Scientist: The target is a 4Fe-4S ferredoxin-type domain-containing protein, with this sequence: MSETAKRKEAYPVINIDECKACERCILACPREVLEMSHDINKRGYHYAFYKGEGCNACGNCYYTCPEPLAVEVHIPKKPGKSKSAEKTKKAINKEAE

The starting minibinder is: GNNHVNKEEVIFIVDTFIAIKKVIKEKGKSHPKAVKKIKKLKKKIVKLQIKGDKKSIKKAIKLAKKALKIIKKIQ

Backbone model:
Amino acid sequence: MSETAKRKEAYPVINIDECKACERCILACPREVLEMSHDINKRGYHYAFYKGEGCNACGNCYYTCPEPLAVEVHIPKKPGKSKSAEKTKKAINKEAE
Amino acid sequence: GNNHVNKEEVIFIVDTFIAIKKVIKEKGKSHPKAVKKIKKLKKKIVKLQIKGDKKSIKKAIKLAKKALKIIKKIQ
């Protein structure tokens, strides 16, 4: 796996075992960068996963997910393609307090 | 404050996107003009959501409400 030197953009992270396959994040993603896995997690659910590129850090997946720990949006120091990346990071950090 | 993301506004926009996808699938044949208008509204909302500033989100909410009004009329 490359050293992720191209990780200049934001990306969602799915905590696989917290996902319960509601599909809201997939329906909500304007860039369509998420899909349901063919595999199941430890609870028997087909989890959402990131296709690996194209996230614009809008945060929709994080905000719409009903499982409080299932979705994060990771925003590098220099956001990729979206000014909303900075707003999303700020909001996520505030909720984690 | 005016600098933070309003979670409920984001959820409302996302719920609107979900409703839009559903109505396009269910009513695209029977109501092509209304669905075309809804698709245009979705594109505008997406652009505003990506911008993400407070004024853009408020405008996105207004457009989302307009889209939902059309959806209610054709269901």

Colleague: All structures and changes in binding here are predicted, not measured.

Scientist: What happens to binding when the binder carries I11M?

Colleague: It probably stays level. In the binder's first helix, I11 only grazes target Y63, whereas methionine rests against Y63 and T64. Binder F17 and K21 also pick up contacts, but no clear benefit follows, so the starting sequence remains the working design.

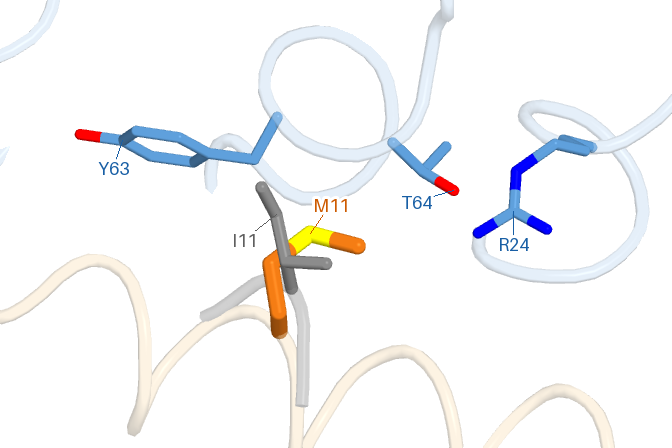
I11M near target R24, Y63 and T64, with the old side chain gray, the new one orange and target residues blue. These views use one predicted model apiece and draw its polar contacts as dashes; the text counts only contacts that most of the models share.

Scientist: True or false: I50L weakens binding.

Colleague: False, it is predicted to strengthen it. In the second helix, isoleucine skims target N56 and S84, while leucine settles against P30 and R31. Branching farther from the backbone may suit the proline ring and arginine's hydrocarbon stem. This candidate becomes the working design.

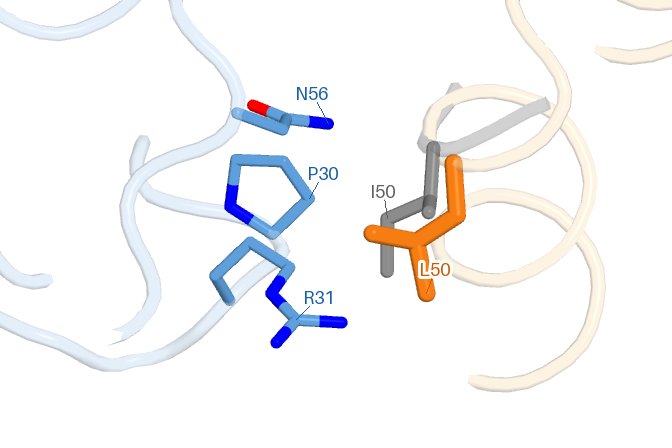
I50L with target P30, R31 and N56.

Scientist: Tell me whether V14A binds better or worse than the working design.

Colleague: Worse, by prediction. The first-helix valine sits against target A28 and T64; alanine touches N60 instead, and the binder shifts. Losing two methyl groups probably loosens the fit, so valine stays.

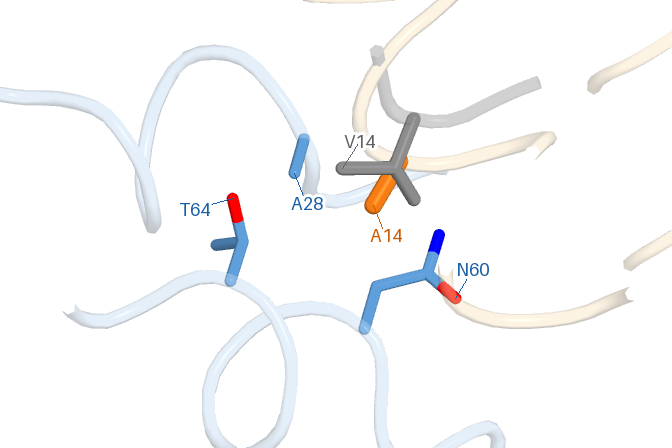
V14A with target A28, N60 and T64.

Scientist: Does K21I favour or disfavour binding?

Colleague: It is expected to disfavour it. K21, in the first helix, forms a salt bridge with target E23 and lies against L27. Isoleucine keeps only the L27 contact, and the pose moves. The lost charge pair is a likely cause, and lysine is kept.

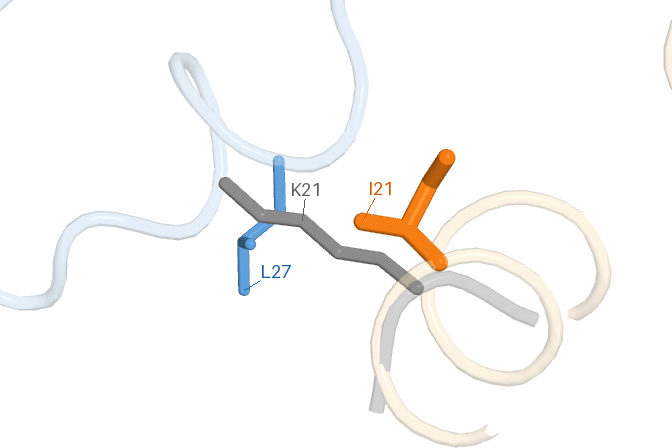
K21I with target L27.

Scientist: What does F17Y do to binding?

Colleague: Binding probably deteriorates. This first-helix phenylalanine brushes target L27 and A28, and tyrosine adds just a glancing contact with N60. Such light contacts don't explain the decline, but the edit is dropped.

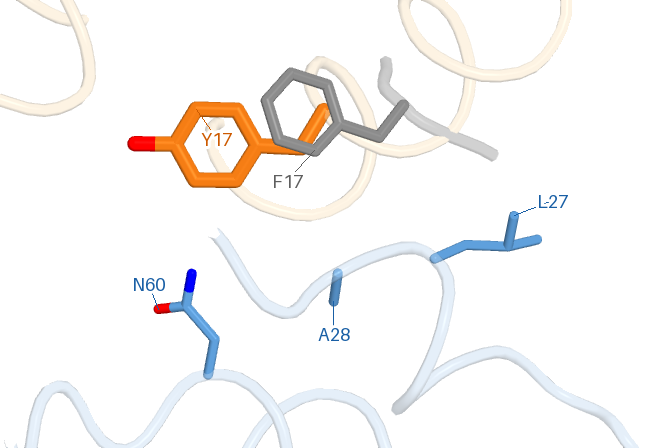
F17Y with target L27, A28 and N60.

Scientist: True or false: F17L makes a weaker binder.

Colleague: True, in the prediction. With leucine there is no reliable pose from which to read contacts. Since tyrosine also falls short, phenylalanine's particular shape and nonpolar ring may matter more than its faint contacts suggest. It stays.

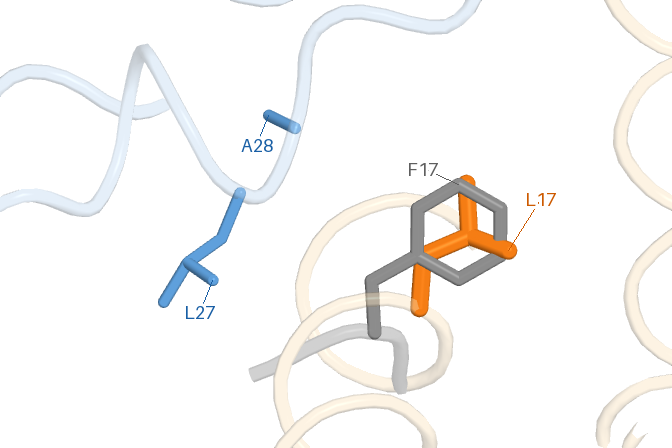
F17L with target L27 and A28.

Scientist: Is binding better or worse with I18V?

Colleague: Better, as modelled. In the first helix, isoleucine touches target R24 and L27, and valine only L27. The contacts alone don't account for the gain, though less hydrocarbon beside the charged arginine may help. V18 joins L50 in the working design.

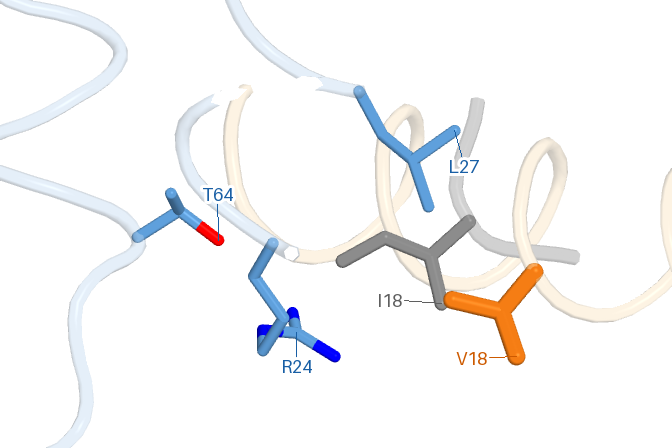
I18V with target R24, L27 and T64.

Scientist: Comment on whether K22L favours binding.

Colleague: It is predicted to disfavour it strongly. K22, in the first helix, has no lasting partner on the target. Leucine reaches target L27, but the binder shifts: its V14 leaves target R24 and A28, and its V10 leaves N60. The new hydrophobic contact may draw the helix out of a better position, so K22 remains.

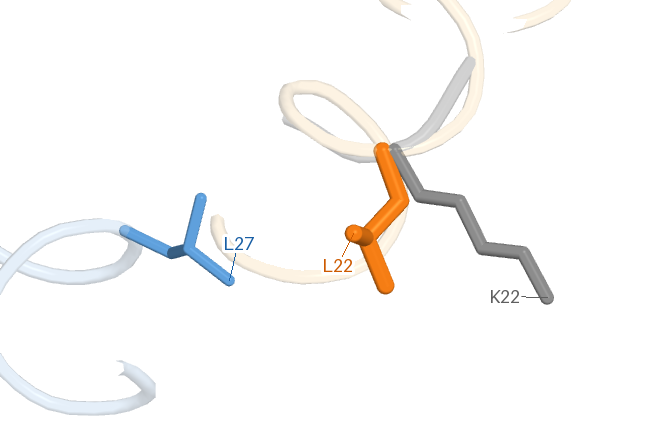
K22L with target L27.

Scientist: What happens with V46A?

Colleague: Binding probably weakens. From the second helix, valine presses against target P30, which alanine hardly reaches. The proline ring seems to need a larger nonpolar partner, and valine is retained.

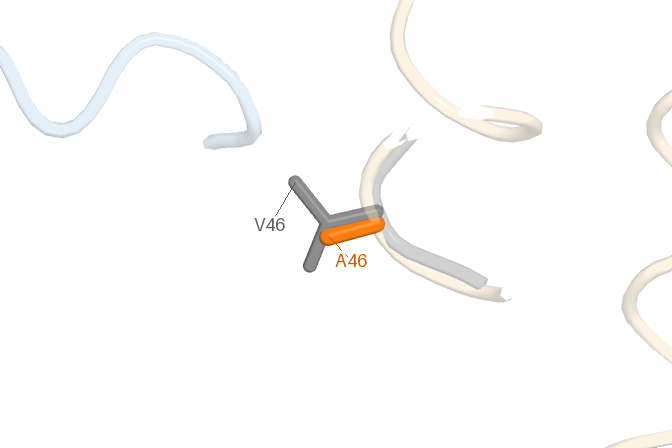
V46A, with no target residue close enough to be drawn.

Scientist: True or false: V14A weakens the working design now that it carries V18.

Colleague: False; predicted binding barely shifts. Valine contacts target R24, A28 and T64, while alanine, in an altered pose, meets N60, Y63 and T64. Binder D15 gains a hydrogen bond to T64, and other contacts come and go. The rearrangement may offset the lost bulk, but the working design keeps valine.

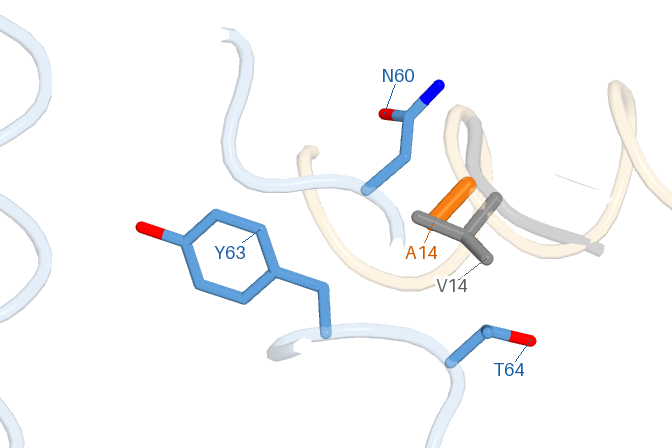
V14A with target N60, Y63 and T64.

Scientist: Tell me whether K21E leaves binding better or worse.

Colleague: Worse, according to the prediction. Glutamate gives up the salt bridge to target E23, brings a like charge near it and scarcely meets L27. Together with K21I, this suggests the position needs its positive charge. Lysine stays.

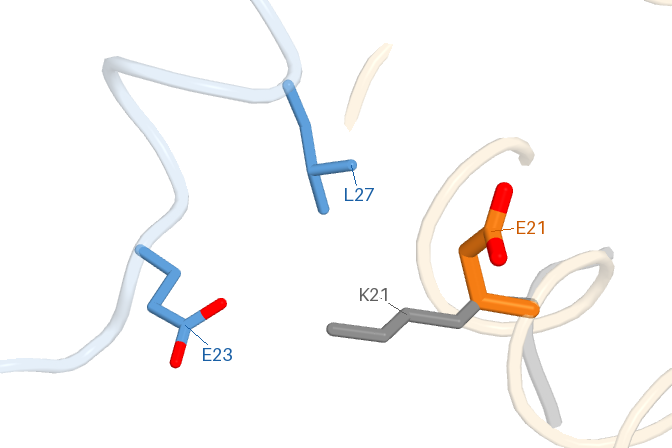
K21E with target E23 and L27.

Scientist: Does V14Y favour or disfavour binding?

Colleague: It disfavours it heavily in the prediction, and no dependable pose emerges. The space valine occupies among target R24, A28 and T64 is probably too tight for an aromatic ring. The candidate is discarded.

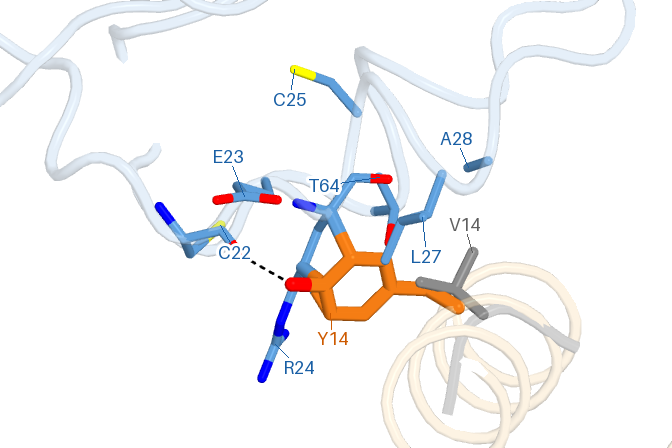
V14Y with target residues including R24, L27, A28 and T64.

Scientist: How does binding respond to L50M?

Colleague: It probably deteriorates. Both side chains lie against target P30 and R31, so the contacts offer no explanation. Methionine's greater flexibility may cost more to pin down. Leucine is kept.

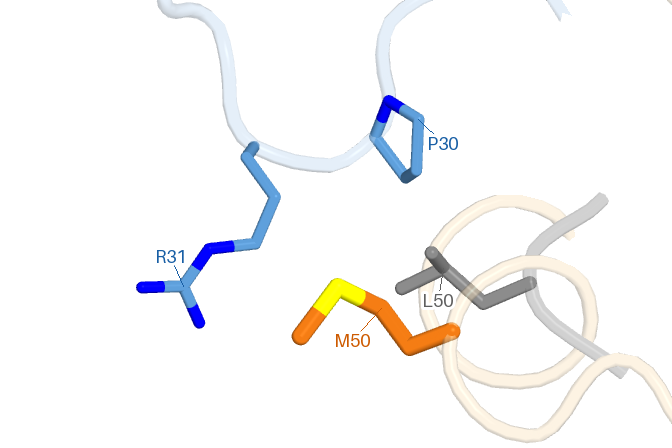
L50M with target P30 and R31.

Scientist: True or false: V18Q weakens binding.

Colleague: False, the modelled binding is stronger. Glutamine preserves valine's contact with target L27 and adds a hydrogen bond to R24. Its methylene groups can lie beside the leucine while its amide meets the arginine, which plausibly explains the gain. The working design now carries Q18 and L50.

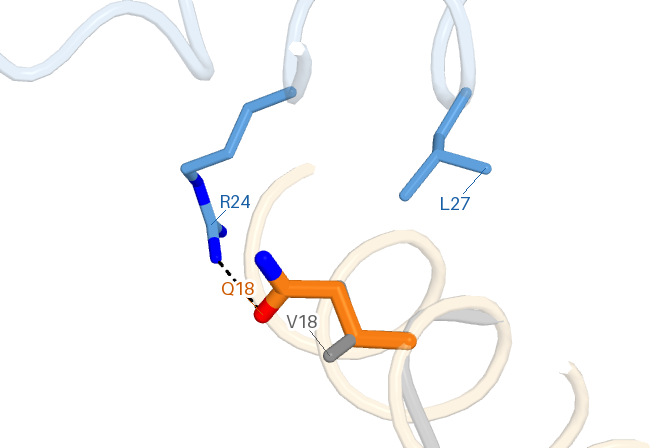
V18Q with target R24 and L27.

Scientist: With Q18 in place, does V14A leave binding better or worse?

Colleague: Far worse, by prediction. Of valine's target partners R24, A28 and T64, alanine holds only T64, and binder Q18 loses its hydrogen bond to R24. Valine may support the geometry of that bond, so it stays. The cost of this edit evidently depends on its neighbours.

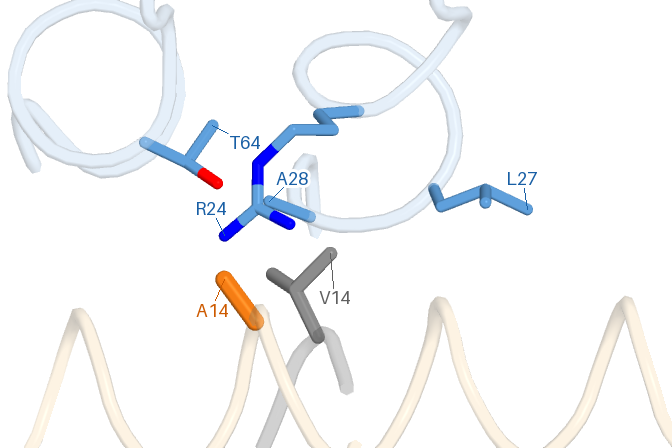
V14A with target R24, L27, A28 and T64.

Scientist: Comment on whether Q18W favours or disfavours binding.

Colleague: It is computed to disfavour it. Tryptophan lies against target E23 and L27 but forfeits the hydrogen bond to R24. Extra bulk seems a poor trade for that polar link, and glutamine remains.

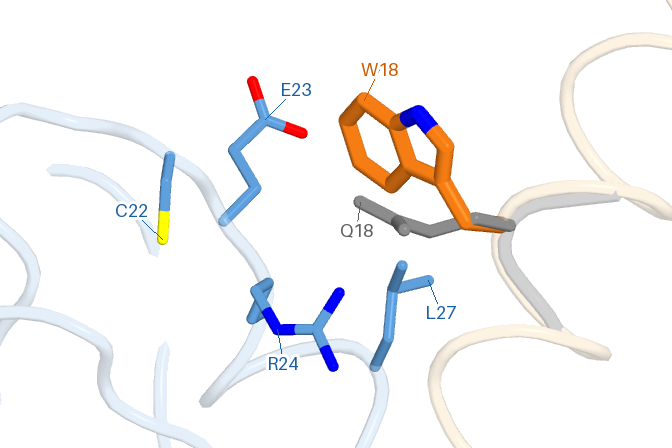
Q18W with target E23, R24 and L27.

Scientist: What happens to binding with V5Y?

Colleague: It probably declines. In the loop before the first helix, valine nestles against target Y63 and A91. Tyrosine contacts C58 and N60 instead, perhaps because it is too large for valine's place. The edit is not carried forward.

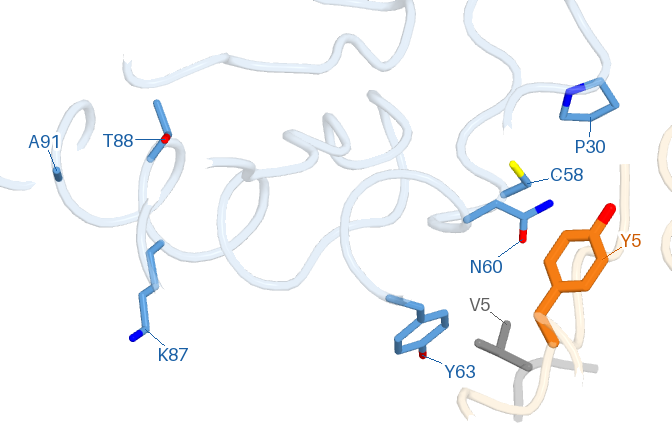
V5Y with target residues including C58, N60, Y63 and A91.

Scientist: True or false: L50M weakens the working design that carries Q18.

Colleague: True, and the predicted loss is large. Leucine touches target P30 and R31, whereas methionine now keeps only P30. With methionine falling short in both backgrounds, leucine's shape appears to fit better, and it stays.

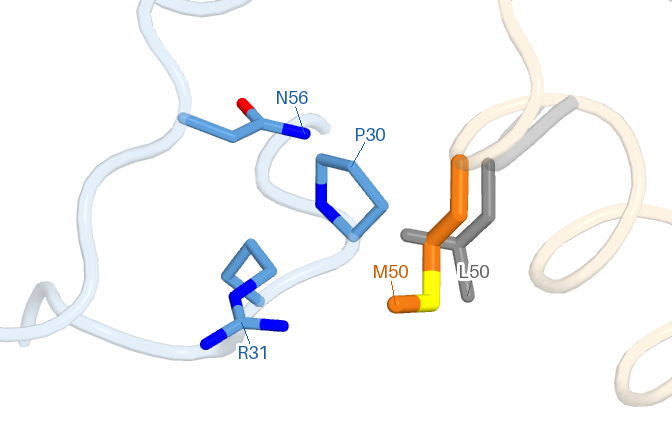
L50M with target P30, R31 and N56.

Scientist: Which design is best overall?

Colleague: The one carrying I18Q+I50L, with position 18 reached by way of valine. It is predicted to bind far better than the start, through a confidently modelled interface. Its sequence is: GNNHVNKEEVIFIVDTFQAIKKVIKEKGKSHPKAVKKIKKLKKKIVKLQLKGDKKSIKKAIKLAKKALKIIKKIQ

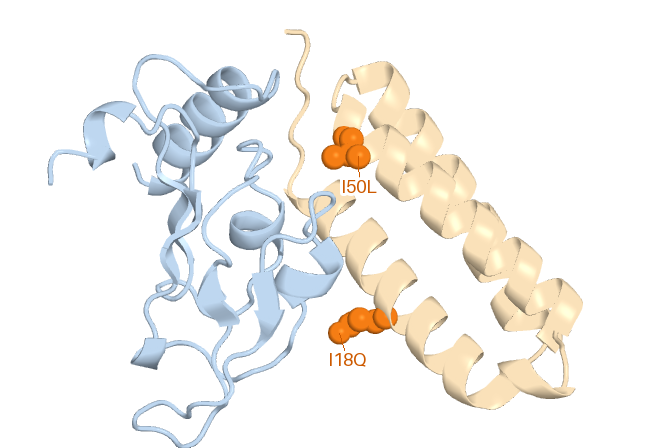
The final complex, with the target pale blue, the binder pale orange and the side chains that differ from the start as orange spheres.

Scientist: What does this target want from a binder?

Colleague: The predictions favor closely sized nonpolar side chains alongside matched polar ones. On the binder's first helix, that means valine at 14 against target R24, A28 and T64, phenylalanine at 17 beside L27, glutamine at 18 bonding to R24, and lysine at 21 pairing with E23. On the second helix, they favor V46 and L50 against target P30, with L50 also reaching R31. In the opening loop, compact V5 suits target Y63 and A91.

Other modelled contacts go untested by edits: binder D15 forms a salt bridge with target R24, K7 and V10 lie against Y63, Q49 touches P30, and N3 makes a backbone hydrogen bond to K87.

The predictions argue against large aromatics at binder positions 5, 14 and 18, alanine at 14 or 46, tyrosine or leucine at 17, methionine at 50, and losing the positive charge at 21. They also caution against leucine at 22, where a new contact comes at the expense of established ones.